# A nanobody against a DUF1845 domain-containing protein

The target was a DUF1845 domain-containing protein from Enterobacterales.

Target sequence: MKTKNITLVFNDIITLMMWDESHAPRPSSRDCADGQKVTFFIQRLYTASKLKKFKSRLHYVRHVLSVKAIDLITPKLLTAQQEYLDTVKTLKRTCQQLSLTNLVDDELLHKQTSVTVDILPCPPVLTFIRINQAADEANRIMYRLYKSGVVSAKEYFDERKEIFKIINQLKKDITKIAWQVENAVQEEKKREA

Starting nanobody, numbered sequentially along the chain: QVQLVESGGGVVQAGGSLRLSCAASGSDSSQYSMAWYRQAPGNVRRLVAAISSDGSHTNYEDSVRGRFTISRDNAENTVSLQMNSLKPEDTAIYYCNVFRWGPGGGLSDPSWGQGTQVTVSS

The predicted pose of the binder on its target:
Amino acid sequence: MKTKNITLVFNDIITLMMWDESHAPRPSSRDCADGQKVTFFIQRLYTASKLKKFKSRLHYVRHVLSVKAIDLITPKLLTAQQEYLDTVKTLKRTCQQLSLTNLVDDELLHKQTSVTVDILPCPPVLTFIRINQAADEANRIMYRLYKSGVVSAKEYFDERKEIFKIINQLKKDITKIAWQVENAVQEEKKREA
Amino acid sequence: QVQLVESGGGVVQAGGSLRLSCAASGSDSSQYSMAWYRQAPGNVRRLVAAISSDGSHTNYEDSVRGRFTISRDNAENTVSLQMNSLKPEDTAIYYCNVFRWGPGGGLSDPSWGQGTQVTVSS
Repeated sequence: MKTKNITLVFNDIITLMMWDESHAPRPSSRDCADGQKVTFFIQRLYTASKLKKFKSRLHYVRHVLSVKAIDLITPKLLTAQQEYLDTVKTLKRTCQQLSLTNLVDDELLHKQTSVTVDILPCPPVLTFIRINQAADEANRIMYRLYKSGVVSAKEYFDERKEIFKIINQLKKDITKIAWQVENAVQEEKKREA
Repeated sequence: QVQLVESGGGVVQAGGSLRLSCAASGSDSSQYSMAWYRQAPGNVRRLVAAISSDGSHTNYEDSVRGRFTISRDNAENTVSLQMNSLKPEDTAIYYCNVFRWGPGGGLSDPSWGQGTQVTVSS
């Protein structure tokens, strides 16, 4: 399977840091893996889940567990994607109802940051990437509403917290599933030794 | 349902002043964001000034900044727009808008006034 070089654009330092924690001023001791690490976990699980030939029992065990892991991750990705589609739709509708549709269409008011990454363009990775982009878009619209004067600081920060809660929980769940596969493979490796 | 009563529109000479007022009834206004919009002939309705529910944040269209002042009086459930140094290009129908934030960034109880004409003659 071949990786592909893609460019991601972030409209806010916060969403950039959620993707690549090296941009954060200091690491958090309780945070889940950043978006790049979660992407790597999904790629390893997907690759193992698509194996056609098994050289050992350990190779077969990893395959079976990775198939189960992808089956667990897939509905979580789809649910999070739908939640962000609904959130972005609601925010865009709010802008329409308030005659502020120019906020939705003006993508150049904020400093944007582009990052380049090598990814395996498989369905669960592409869905996860789209979820990160949707979280960035939801935050962008909410910030524009805040700057327009129609949202208080408290209303903005409360809604931003809810927007990021979805992707942070998704990353936490995927990381836990990936860790469970690694632990189970290591336990099987010990039995063979 | 929030009911809105607008007042203060009319005809004024360039350089003059007007004060628009919008009274909201039927609910406690302290939870409402409030704004003034205007629509000139042949144009879309555009935000003129906005004030957040707690009054902590205001914003103005660039063309009115320094001339117009939005204010709110939560005891009277009113939002006002003081318009000074009026110009012919300020001629428009002015609309009051109020709403509360709902879940997920949606609107709760949005309401628009019927509009009041402001005409600035040279």

All structures and effects of substitutions described here were predicted computationally, not measured.

## The CDR2 and CDR3 contacts

The first candidate was S52R/N59D. In CDR2, Ser52 had shared a backbone hydrogen bond with target Gly149 and leaned on Ser152, while binder Asn59 rested against target Ser148. With these substitutions, the nanobody was predicted to bind far more loosely. No reliable pose emerged; arginine may have been too bulky so close to the target loop.

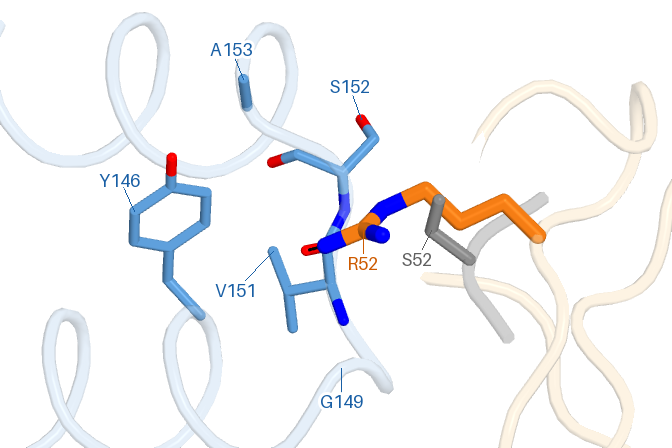
S52R, with the old side chain in gray, the new one in orange, and target residues including Gly149 and Ser152 in blue. The close-ups each come from a single predicted structure, whose polar contacts are dashed; some don't hold up in repeat predictions, and the text doesn't count them.

G104S/L107V altered CDR3, where Gly104 had grazed the target and Leu107 lay against its helical residues Thr94, Gln97 and Leu98. Relative to the parent sequence, this made an equivalent predicted binder. Valine kept all three contacts, suggesting that a shorter aliphatic side chain sufficed.

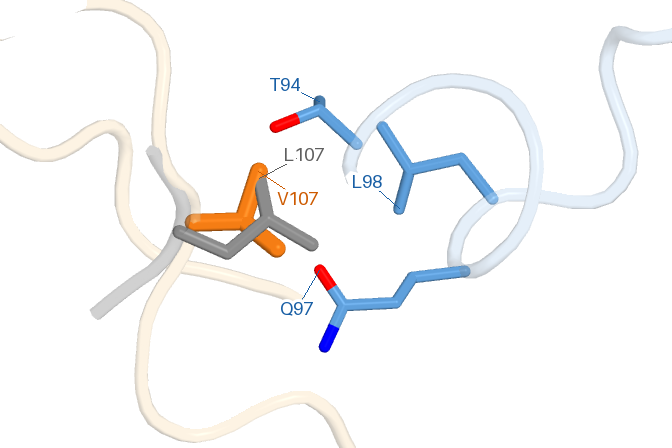
L107V beside target Thr94, Gln97 and Leu98.

M34A/F99R/G104R/L107I changed the same two positions along with Met34, which had no steady target contact, and Phe99, which touched target Leu98 and Val150. In silico, affinity was on par with the parent sequence. Binder Arg99 and Ile107 each packed only against target Leu98, while gains and losses elsewhere may have balanced out.

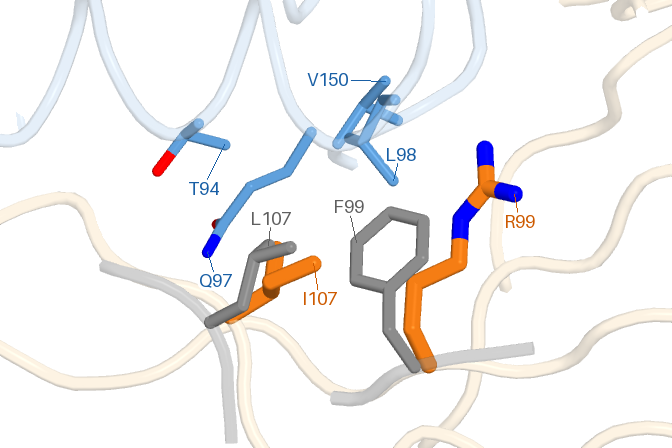
L107I and F99R with target Thr94, Gln97, Leu98 and Val150.

S52T/G104T/G105D replaced the serine beside target Gly149 and two CDR3 glycines, of which Gly105 had hydrogen-bonded through its backbone to target Thr94. This candidate was predicted to bind much more loosely and could not be placed convincingly. Branching at position 52 or lost glycine flexibility could have been responsible.

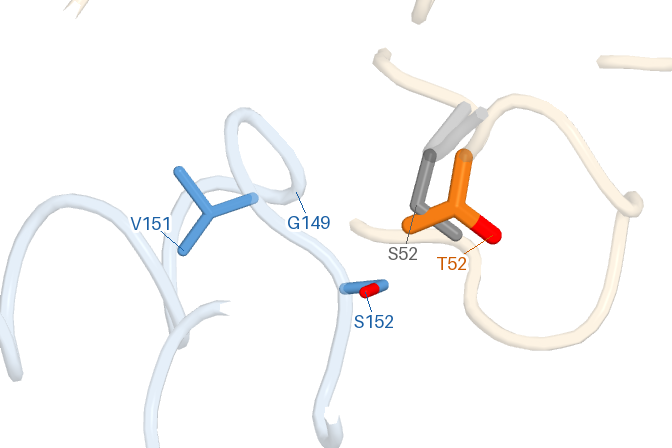
S52T near target Gly149, Val151 and Ser152.

In S33F/N59S/G105L, the original binder residues had contacted target Val150, Ser148 and Thr94, respectively. Relative to the parent sequence, the result was a poorer predicted binder. Binder Leu105 reached target Thr87, Leu91 and Glu159, and binder Ser59 bonded to the Ser148 backbone, but Phe33 could not reproduce serine's hydrogen bond to Val150. The pose shifted and several CDR2 contacts disappeared, perhaps to accommodate the added bulk.

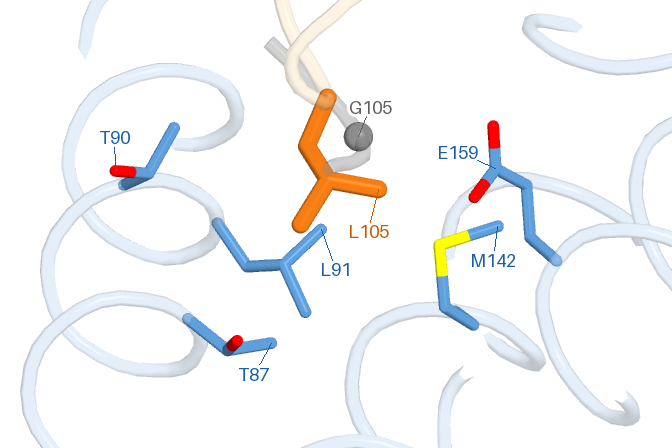
G105L among target Thr87, Leu91, Met142 and Glu159.

S53D/G105Y revisited that glycine and replaced binder Ser53, a hydrogen-bond partner of target Glu155. Computed affinity declined sharply, with no dependable pose. Aspartate might have repelled the glutamate, or tyrosine might have crowded the target helices.

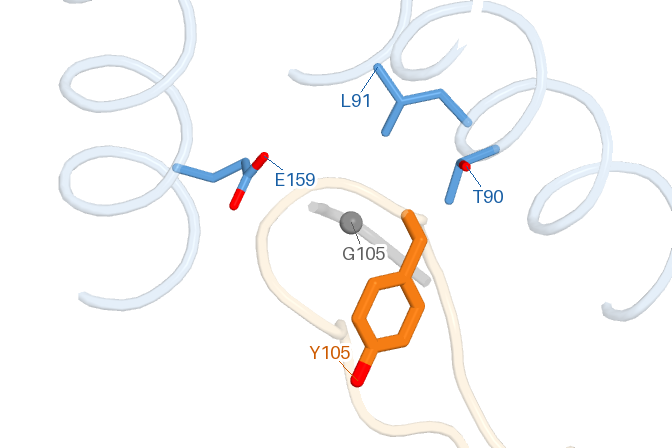
G105Y, laid onto the parent's pose, near target Thr90, Leu91 and Glu159.

## Around target Tyr146 and Val151

Next came H57N/L107I. Binder His57 had bonded to the backbone of target Tyr146 and packed against Tyr146, Lys147 and Gly149, while binder Leu107 lay along the target's Thr94 helix. Relative to the parent sequence, the pair made a better predicted binder and was carried forward. Binder Asn57 bonded to the backbones of both target Tyr146 and Val151, as suits an amide that can donate and accept hydrogen bonds. Ile107 retained target Gln97 and Leu98. The extra bond offered a plausible explanation, although neither substitution was tested alone.

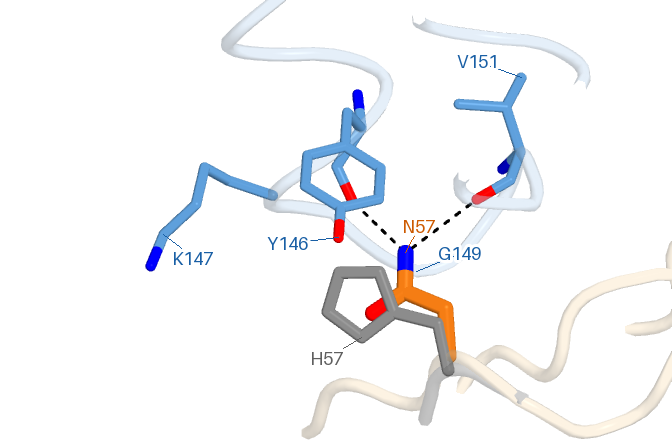
H57N with target Tyr146, Lys147, Gly149 and Val151.

N59D/W101M changed the asparagine beside target Ser148 and a tryptophan spanning target Met142, Leu145, Val151 and Glu155. The candidate was predicted to bind much like its new parent. Asp59 still touched target Ser148, whereas Met101 kept only target Val151, so the broad indole contact apparently contributed less than its size suggested.

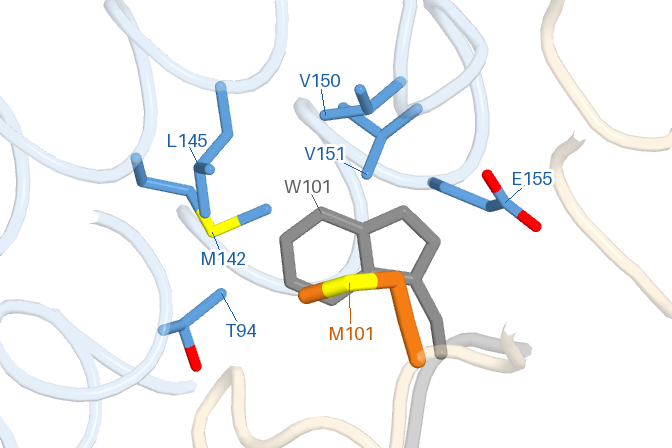
W101M facing target Met142, Leu145, Val151 and Glu155.

W101L/G105A/S108L/P110M replaced that tryptophan, the glycine bonded to target Thr94, and two CDR3 residues without steady contacts. In silico, affinity improved, and this became the parent sequence. Binder Ala105 kept the backbone bond and added packing against target Met142, while binder Leu101 and Met110 only brushed the surface. The alanine methyl may have occupied some of the room tryptophan left, but the four contributions could not be separated.

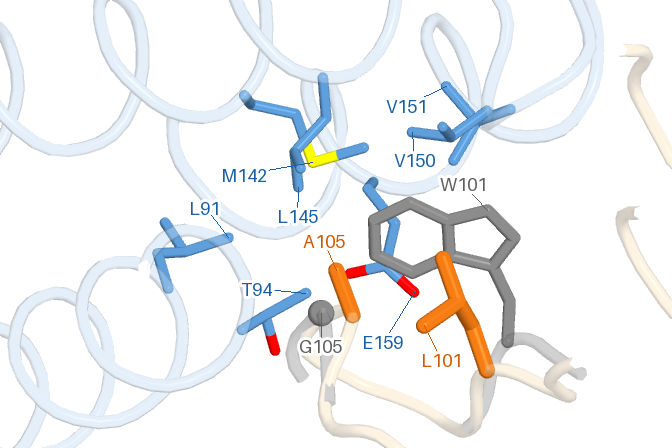
W101L and G105A with target Thr94, Met142 and Val151.

## CDR2 and the interface margins

S52F/D54T/N59M/N97L removed two slight contacts, from binder Asp54 and Asn97, and two closer ones: Ser52 sat against target Gly149, Val151 and Ser152, and Asn59 now bonded to the target's Lys147 backbone. Predicted binding was far looser. Binder Phe52 and Met59 still packed against the target but lacked their predecessors' hydrogen bonds, and binder Ser33 lost its bond to target Val150. Although Thr54 reached target Glu155, packing seemed a poor exchange for the original polar fit.

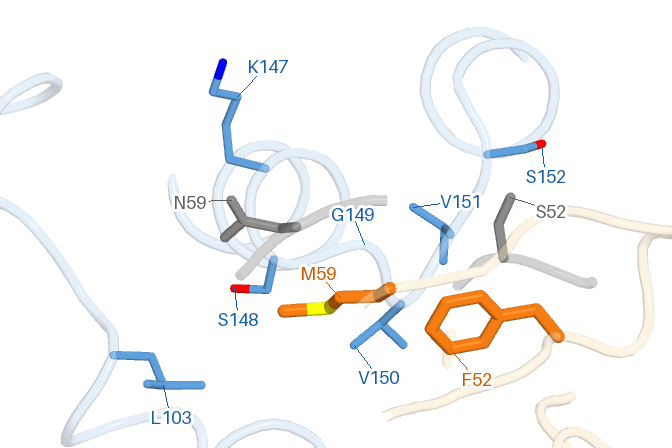
S52F and N59M beside target Leu103 and Lys147 through Ser152.

Before D54Y/G104R/I107N, binder Asp54 had skimmed target Ser152, Gly104 had bonded through its backbone to target Glu159, and Ile107 had covered target Thr94, Gln97 and Leu98. Relative to the parent sequence, the candidate was an equivalent predicted binder. New hydrogen bonds from binder Asn107 to target Gln97 and from framework Arg45 to target Ser99 may have offset the lost packing and Glu159 bond.

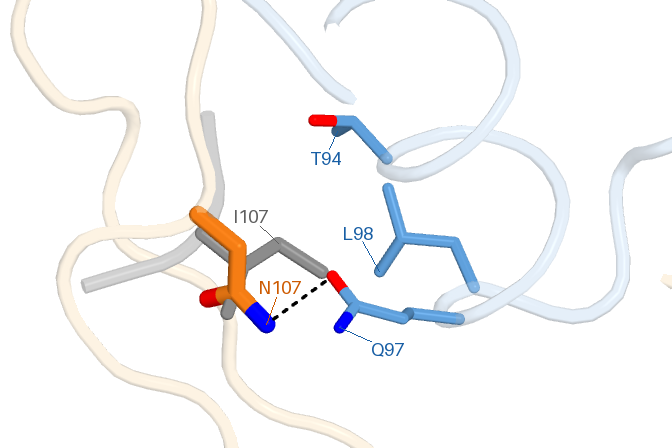
I107N against target Thr94, Gln97 and Leu98.

S33D/T58P/N59K replaced the binder's hydrogen-bond partners for the target's Val150 and Lys147 backbones, plus a threonine just reaching target Gly149. Modelled affinity was on par with the parent sequence. Binder Asp33 sat near the like-charged target Glu155, and several CDR2 hydrogen bonds vanished, including that of Ser52. Added packing, from Lys59 onto target Gly149 and from the framework onto target Leu100 and Val150, possibly compensated.

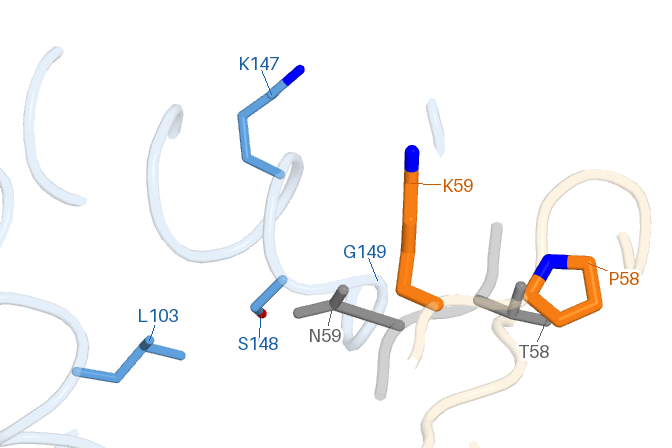
N59K and T58P near target Lys147, Ser148 and Gly149.

S52E/S53L/G102L changed the serines bonded to target Gly149 and Glu155, and a glycine lightly touching target Glu159. The nanobody was predicted to bind far more loosely, and no trustworthy pose formed. Glutamate may have been too long for the site or repelled by Glu155, and leucine had no hydroxyl to offer.

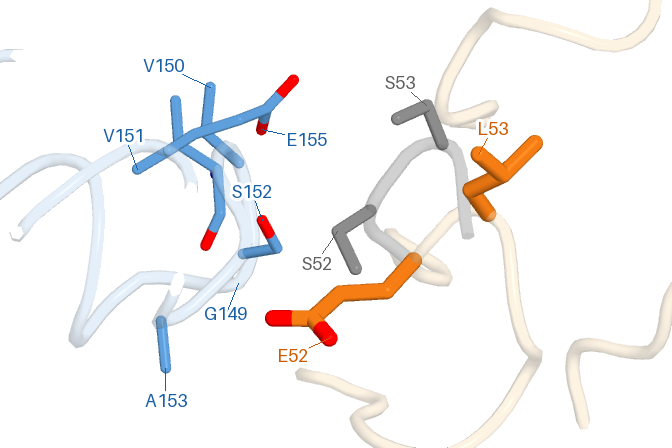
S52E and S53L with target Gly149, Ser152 and Glu155.

## CDR3 along the target's Leu98 helix

In M34A/F99V/G106A, binder Met34 had made no steady contact, Phe99 had rested on target Leu98 and Val150, and Gly106 had grazed target Thr90 and Thr94. Relative to the parent sequence, these made a better predicted binder, and all three were kept. Val99 retained target Leu98, and binder Ser33 gained packing against target Val150, though Ile107 lost target Leu98. Neither alanine added contacts, so the interface did not readily explain the gain.

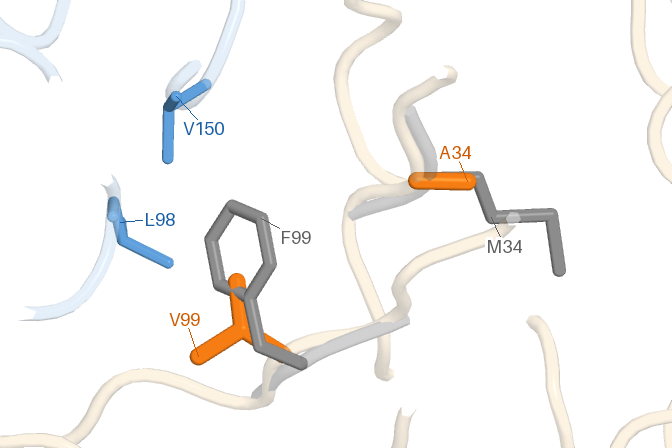
F99V and M34A with target Leu98 and Val150.

N97Y/L101G/A106S altered three lightly engaged binder residues: Asn97 near target Leu98, Leu101 near target Thr94, Val150 and Val151, and Ala106 near target Thr90 and Thr94. In silico, affinity fell steeply, leaving no reliable pose. Such slight contacts hardly explained the fall; tyrosine's bulk or glycine's flexibility may have disturbed the shape of CDR3.

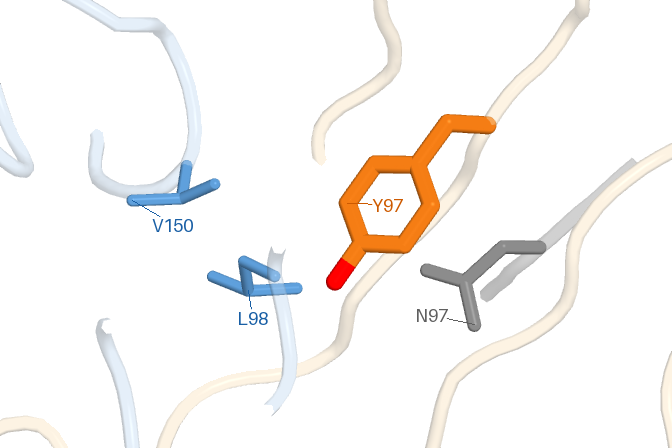
N97Y near target Leu98 and Val150.

## The whole interface

The best design combined M34A/H57N/F99V/W101L/G105A/G106A/L107I/S108L/P110M. It had a confidently modelled interface and was predicted to bind far better than the starting nanobody.

Final sequence: QVQLVESGGGVVQAGGSLRLSCAASGSDSSQYSAAWYRQAPGNVRRLVAAISSDGSNTNYEDSVRGRFTISRDNAENTVSLQMNSLKPEDTAIYYCNVVRLGPGAAILDMSWGQGTQVTVSS

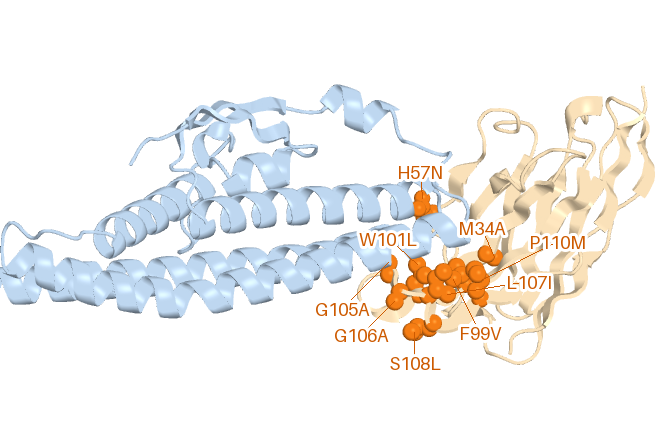
The final complex, with the target in pale blue, the binder in pale orange and the substituted side chains as orange spheres.

The predictions favored compact polar residues facing the target backbone from Tyr146 to Ser152: binder Ser33, Ser52, Asn57 and Asn59, with Ala50 packing alongside. Position 59 also tolerated aspartate or lysine. Every candidate replacing Ser52 fared far worse, though always with other substitutions present. Its backbone bond proved dispensable once, so its small size may have mattered more.

Against the target helices, the predictions favored modest nonpolar side chains: binder Val99 on target Leu98, Ala105 on target Met142, and Ile107 on target Thr94 and Gln97. Framework Tyr37 and Leu47 and the backbone bonds of binder Gly104 and Ala105 completed the interface. Positions 99 and 107 accepted varied chemistry, and neither 99 nor 101 needed an aromatic ring.

With the caution that substitutions were only tested in groups, the predictions argued against enlarging Ser52, replacing Ser53 with aspartate or leucine, exceeding alanine's size at 105, adding hydrophobic bulk at 33 or 97, or trimming 101 to glycine.